Target, a phage regulatory protein: MFKNNLKYYRKCKGMTQIQLARKAGITNDYISQIERGIKNPGLLMAKKISSILEQNIEEVFFIQL

Starting design, an 82-residue minibinder: MRRLTERERESLLAALRGGFGPGASNRIAEALHRQLRAGASREALREEFIRGYHEVARANRVPEEDVISAEELARIFERMTA

Co-folded model of the target and the binder:
Amino acid sequence: MFKNNLKYYRKCKGMTQIQLARKAGITNDYISQIERGIKNPGLLMAKKISSILEQNIEEVFFIQL
Amino acid sequence: MRRLTERERESLLAALRGGFGPGASNRIAEALHRQLRAGASREALREEFIRGYHEVARANRVPEEDVISAEELARIFERMTA
């Protein structure tokens, strides 16, 4: 299971999963799977999503446990 | 000197896999494993991770705006291997 803060930062920007998925060029199901910890995006997609959310990639996807 | 665990290695590979083909990710992992077995410092492993990413990004002609900076990669490395 992959821990991340995607849902938190997405909601901070006031974006739905569908809106984020459209901006990132991926399916809303994939966004949902990332938020639920089922899938982990690769570095290129993680950078793209973090940029859309205006957050540092390590704060969204590479949180310290 | 702390070596990367199997989990940490798999996490680095998974992070790279989404952006690059398996061969490129395997080369970076192999380089990190060789340095780990040779007793390389954590700093040396971080430098190899950063160098390897940028080499692969350049080879795949990743647009500059999509390239993860060395500073960002250093922070990622620390989070994944702390």

The site on the target comprised helical residues Y30, L43, L44, M45, K47, K48, I57 and E58, and loop residues M1, F2, K39 to G42 and F61 to Q64. The starting design, which served as the first working design, had no reliably predicted position on the target. Every structure and every effect on binding below was computed from a predicted interface, not measured.

## Step 1: A82S

With A82S, the binder was predicted to bind about equally well. The new hydroxyl at its C-terminus formed a hydrogen bond to target Q64, but one bond from a chain end was probably too little to anchor it. Alanine was retained.

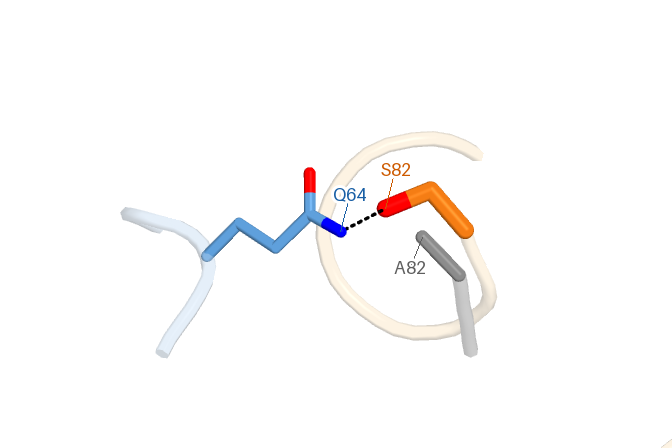
A82S near target Q64, with the old side chain gray, the new one orange and target residues blue. Each close-up shows one of several predicted models, with close polar atoms joined by dashes; some don't hold up in repeat predictions, and the text doesn't count them.

## Step 2: F20D

F20D greatly reinforced the predicted interaction. The phenylalanine had no dependable contacts, whereas aspartate in this binder loop lay against target G42, L44 and M45 and hydrogen-bonded to the backbone of L43, L44 and M45. These three residues begin a helix, where backbone NH groups lack partners, so the carboxylate probably served as a cap. F20D entered the working design.

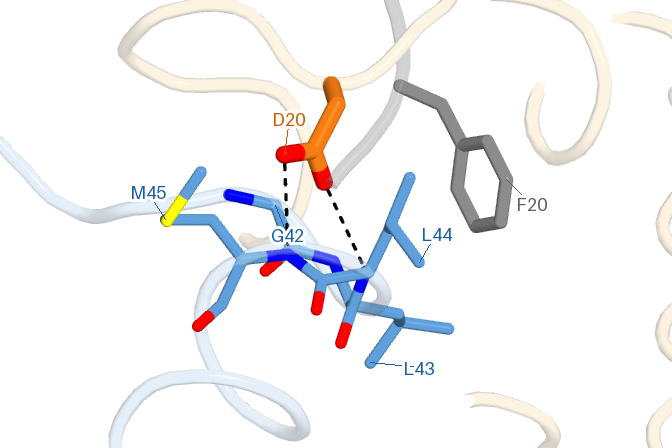
F20D with target G42, L43, L44 and M45, the old binder laid onto the new pose.

## Step 3: I76S

I76S was a large downgrade to predicted binding. From the binder's fourth helix, isoleucine had packed against target L43, I57 and F62. With a small polar serine, presumably unable to cover this hydrophobic patch, the binder no longer docked convincingly. Isoleucine stayed.

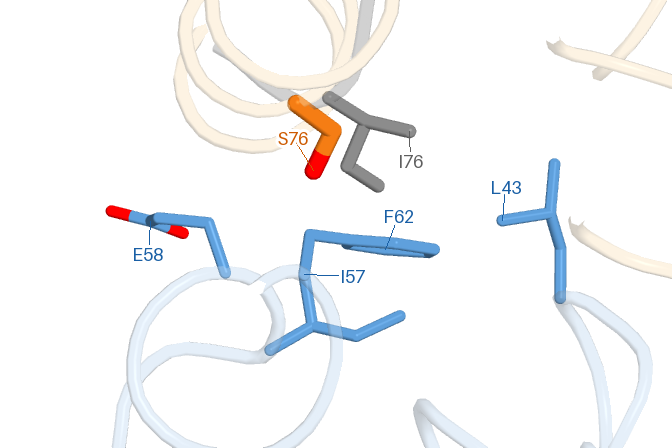
I76S with target L43, I57, E58 and F62.

## Step 4: H33R

With H33R present, the binder's modelled hold tightened. Histidine, in the second helix, had made no consistent target contact, and arginine only grazed target F2. Elsewhere, binder D20 gained a backbone-to-backbone hydrogen bond with target G42 and lost its packing on M45. The benefit may therefore have been indirect. H33R was carried forward.

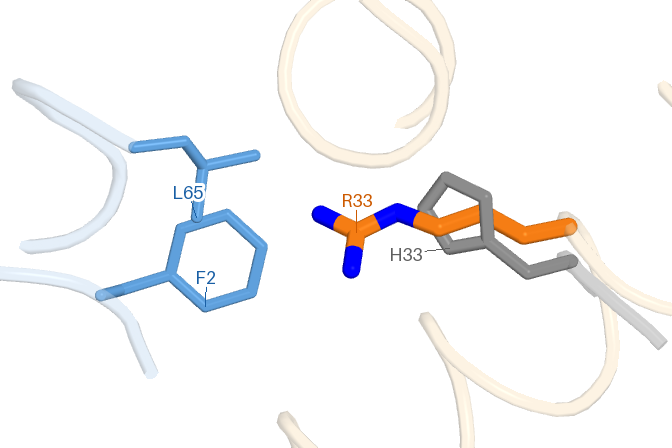
H33R with target F2 and L65.

## Step 5: F49D and M80K

For this binder, F49D and M80K together severely hindered predicted binding. F49, in the third helix, had rested on target L43, and M80, in the fourth, on target F2 and F62. With charges in their place, no reliable pose emerged. Burying either charge against nonpolar groups could be costly, so neither could be singled out. Both were rejected.

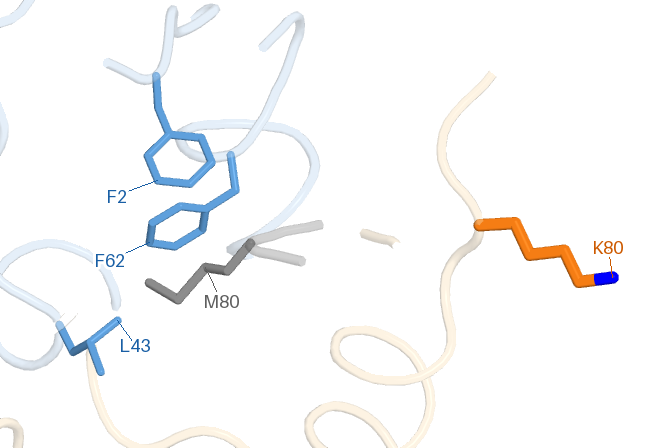
M80K with target F2, L43 and F62, the variant laid onto the earlier design's pose.

## Step 6: E65R

For the E65R variant, the computed result was a large loss relative to the working design. Both side chains at this loop position merely brushed target K47. Binder D20 lost its bond to target G42, binder A29 left target F2, and binder N26 moved from target M1 to F2. The local contacts did not explain so large an effect. The variant was set aside.

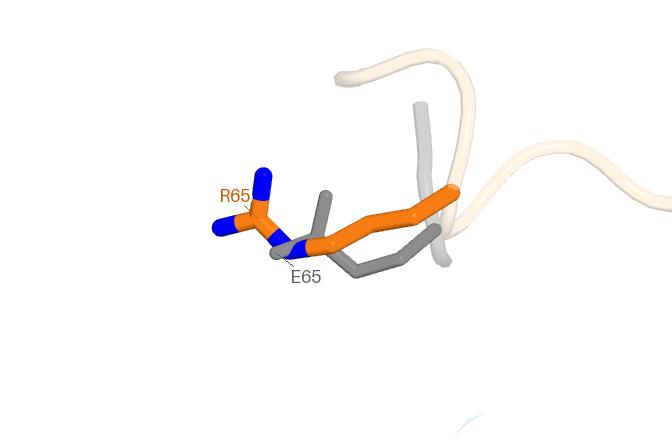
E65R, with no target residue close enough to be drawn.

## Step 7: D20P

When D20P was made, the binder was expected to bind far worse. All of the aspartate's contacts with target G42 to M45 disappeared, and proline instead made a backbone hydrogen bond to target Y30. Having neither a carboxylate nor a backbone NH, proline presumably could not engage the helix end in the same way. Aspartate was retained.

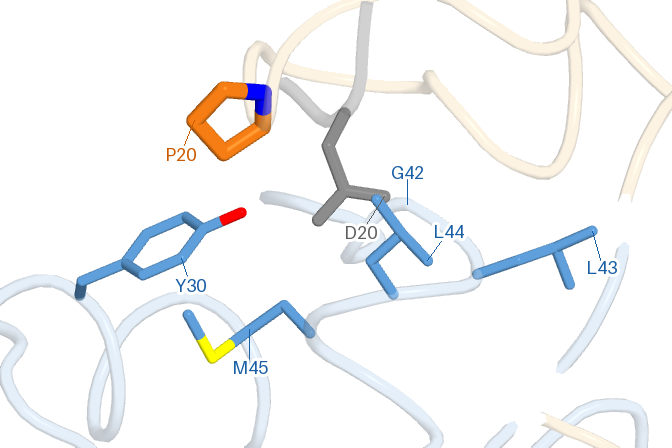
D20P with target Y30, G42, L43, L44 and M45.

## Step 8: D20E

D20E undermined the predicted interaction. Glutamate still packed on target G42 and L44 and bonded to the backbone of L44 and M45, but the bonds to G42 and L43 were gone, as was binder N26's contact with target M1. Since the charge was unchanged, the extra methylene probably spoiled the capping geometry. D20 stayed.

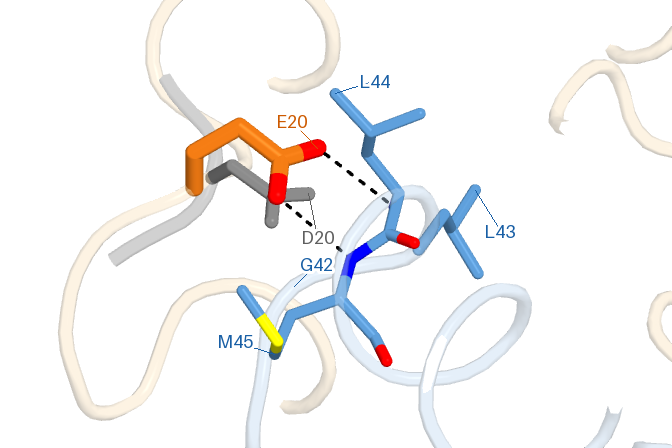
D20E with target G42, L43, L44 and M45.

## Step 9: V62Y and R79E

Together, V62Y and R79E were a downgrade to modelled binding. In a binder loop, tyrosine touched target L44 as valine had. In the fourth helix, R79 had packed on target E58 and F62, bonded to their backbones and formed a salt bridge with E59, whereas glutamate kept only the F62 packing. Binder D66 gained contact with target L44 and K48, and binder N26 left target M1. Charge reversal beside two target glutamates was a plausible cause, though it was not isolated. Neither substitution was kept.

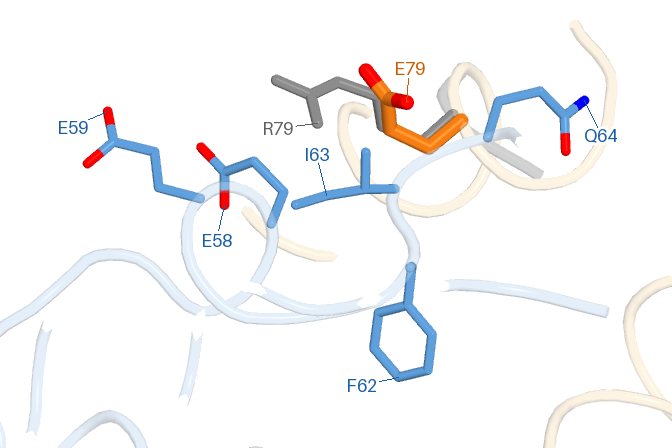
R79E with target E58, E59, F62, I63 and Q64.

## Step 10: S25V

With S25V present, the predicted hold was essentially unchanged. Serine, in the second helix, had touched target F62 and hydrogen-bonded to the backbone of P41. Valine gave up that bond but packed on target F2, G42, L43 and F62. Binder G23 also lost its backbone bond with target N40, while binder D66 reached target K48. Added packing apparently offset the lost bonds, and serine remained.

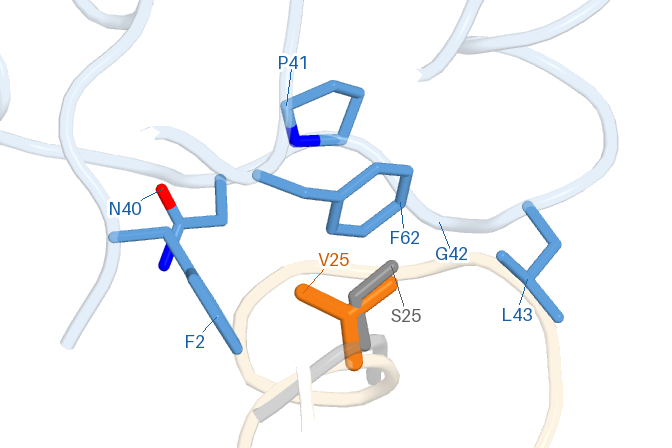
S25V with target F2, N40, P41, G42, L43 and F62.

## Step 11: E72K

E72K greatly hindered computed binding. Glutamate in the fourth helix had formed a salt bridge with target K47, whereas lysine simply lay against target E58. Binder D20 also lost its bonds to target G42 and L43, though it regained contact with M45. Replacing attraction to K47 with repulsion may have shifted the whole binder. E72 was retained.

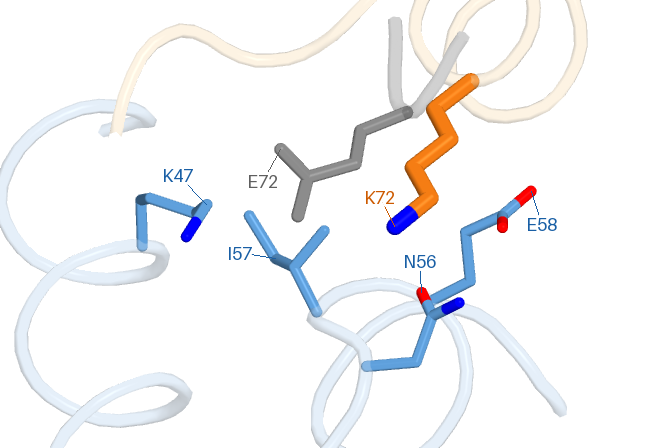
E72K with target K47, N56, I57 and E58.

## Step 12: N26Q and R75S

For the variant with N26Q and R75S, the predicted result was a large loss. N26, in the second helix, had touched target M1 and hydrogen-bonded to N40. R75, in the fourth, had lain against target E58 and formed a salt bridge with it. The variant had no dependable pose. Serine could not supply that salt bridge, but the longer glutamine might also have contributed. Both were dropped.

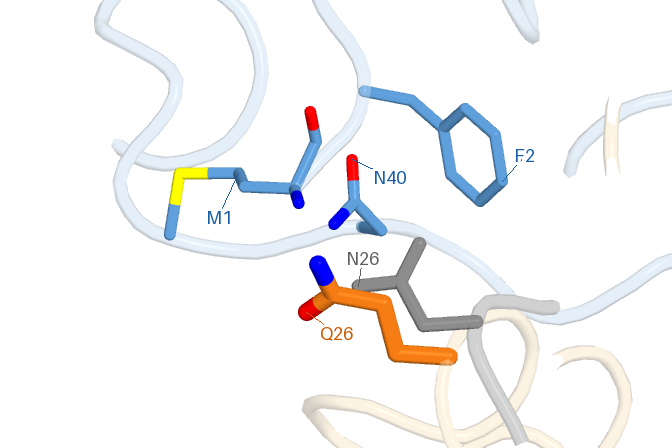
N26Q with target M1, F2 and N40.

## Step 13: E65R and D66L

When E65R and D66L were made together, the binder was predicted to bind far better. Both original loop residues had only skimmed target K47, and R65 did no more. L66, however, packed on target L44 and K48, and binder A82 gained contact with target Q64. Because E65R alone had fared badly on the same background in step 6, the gain pointed to D66L, whose leucine probably suited L44 and the aliphatic stem of K48. D66L was not tested alone, and both substitutions joined the working design.

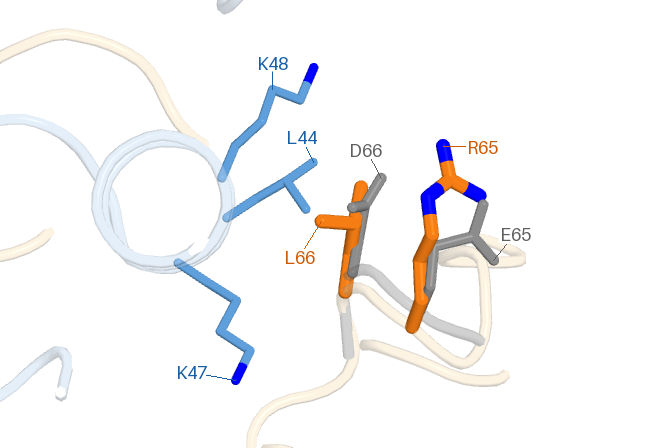
D66L and E65R with target L44, K47 and K48.

## Step 14: P22V and R79L

P22V and R79L together badly undermined the modelled interaction. In the binder loop, valine kept proline's contact with target K39 but lost Y30. Leucine still packed on target E58 and F62, but lacked R79's hydrogen bonds to the E58 backbone and Q64. Binder D20 also lost its bond to target G42. A looser loop, the missing arginine or both could have been responsible. The pair was discarded.

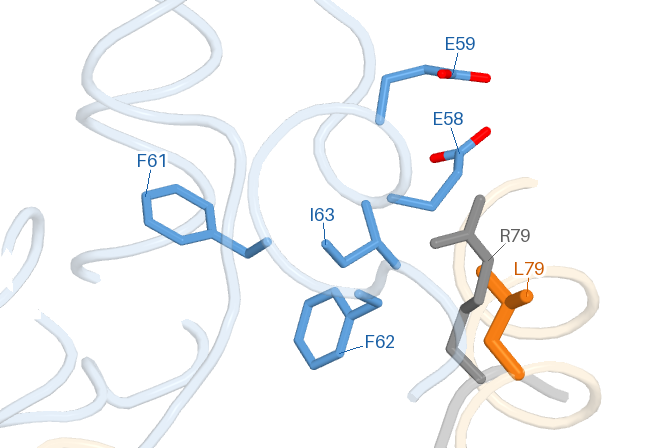
R79L with target E58, E59, F61, F62 and I63.

## Step 15: N26Y

N26Y was a roughly neutral substitution for predicted binding. Tyrosine kept asparagine's contact with target M1 but lost the packing and hydrogen bond with N40, and binder A82 left target Q64. The N40 bond thus appeared dispensable, which cast suspicion on R75S in step 12 without proving it responsible. Asparagine stayed.

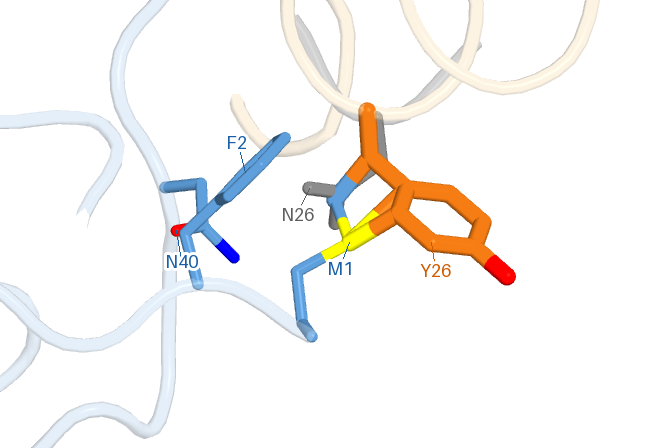
N26Y with target M1, F2 and N40.

## Step 16: D20W and S25M

With D20W and S25M present, the computed hold loosened sharply. Tryptophan touched only target L44 and made none of aspartate's hydrogen bonds. Methionine traded serine's bond to target P41 for packing along N40 to L43, while still touching F62. Binder G19 gained a backbone bond with target L43, but binder P22 left target K39 and binder N26 lost its bond to N40. Loss of the cap was the likelier cause, given steps 7 and 8, although methionine's share was unknown. Neither was adopted.

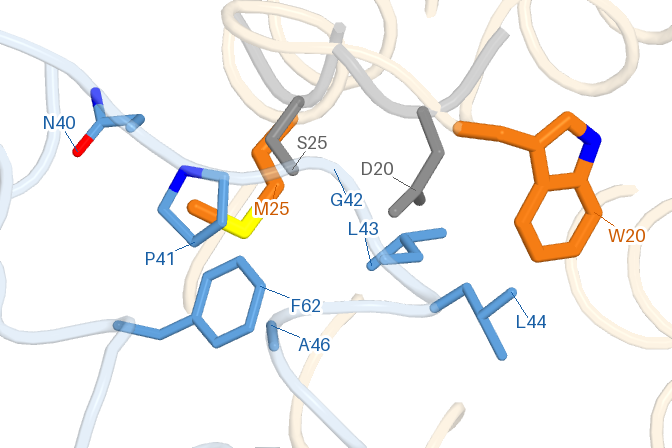
S25M and D20W with target N40, P41, G42, L43, L44, A46 and F62.

## What the predictions favored

The best design overall came from step 13 and carried F20D, H33R, E65R and D66L. It had a confidently modelled interface and was predicted to bind far better than the start.

Final design: MRRLTERERESLLAALRGGDGPGASNRIAEALRRQLRAGASREALREEFIRGYHEVARANRVPERLVISAEELARIFERMTA

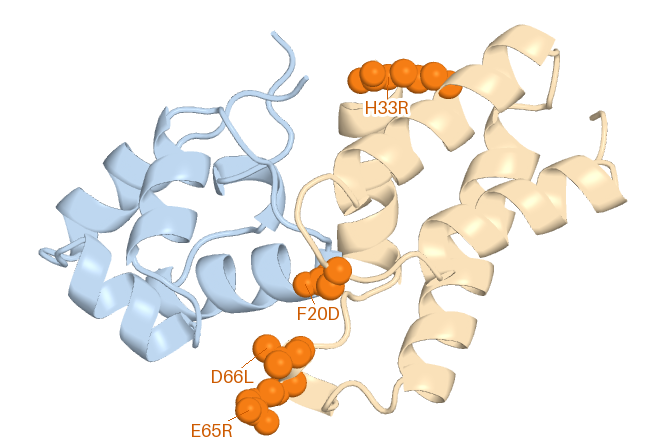
The final complex, with the target pale blue, the binder pale orange and side chains that differ from the start as orange spheres.

The predictions favored aspartate at binder position 20, facing the exposed backbone of target L43 to M45. Phenylalanine, proline and even glutamate served less well. They also favored nonpolar cover for the target's hydrophobic surface: binder I76 on I57 and F62, M80 on F2 and F62, and L66 on L44 and K48, with binder I28, Y53 and I68 around L43. Of these, only I76 was tested singly.

Around that core, the preferred charges complemented the target's, with binder E72 opposite K47 and, on evidence from paired substitutions, binder R75 and R79 beside E58. Arginine at binder position 33 helped despite little contact, while positions 25, 26 and 82 each tolerated an alternative. The predictions argued against disturbing the aspartate cap, placing polar or charged side chains on the hydrophobic patch, reversing the charge opposite target K47, or introducing E65R without D66L.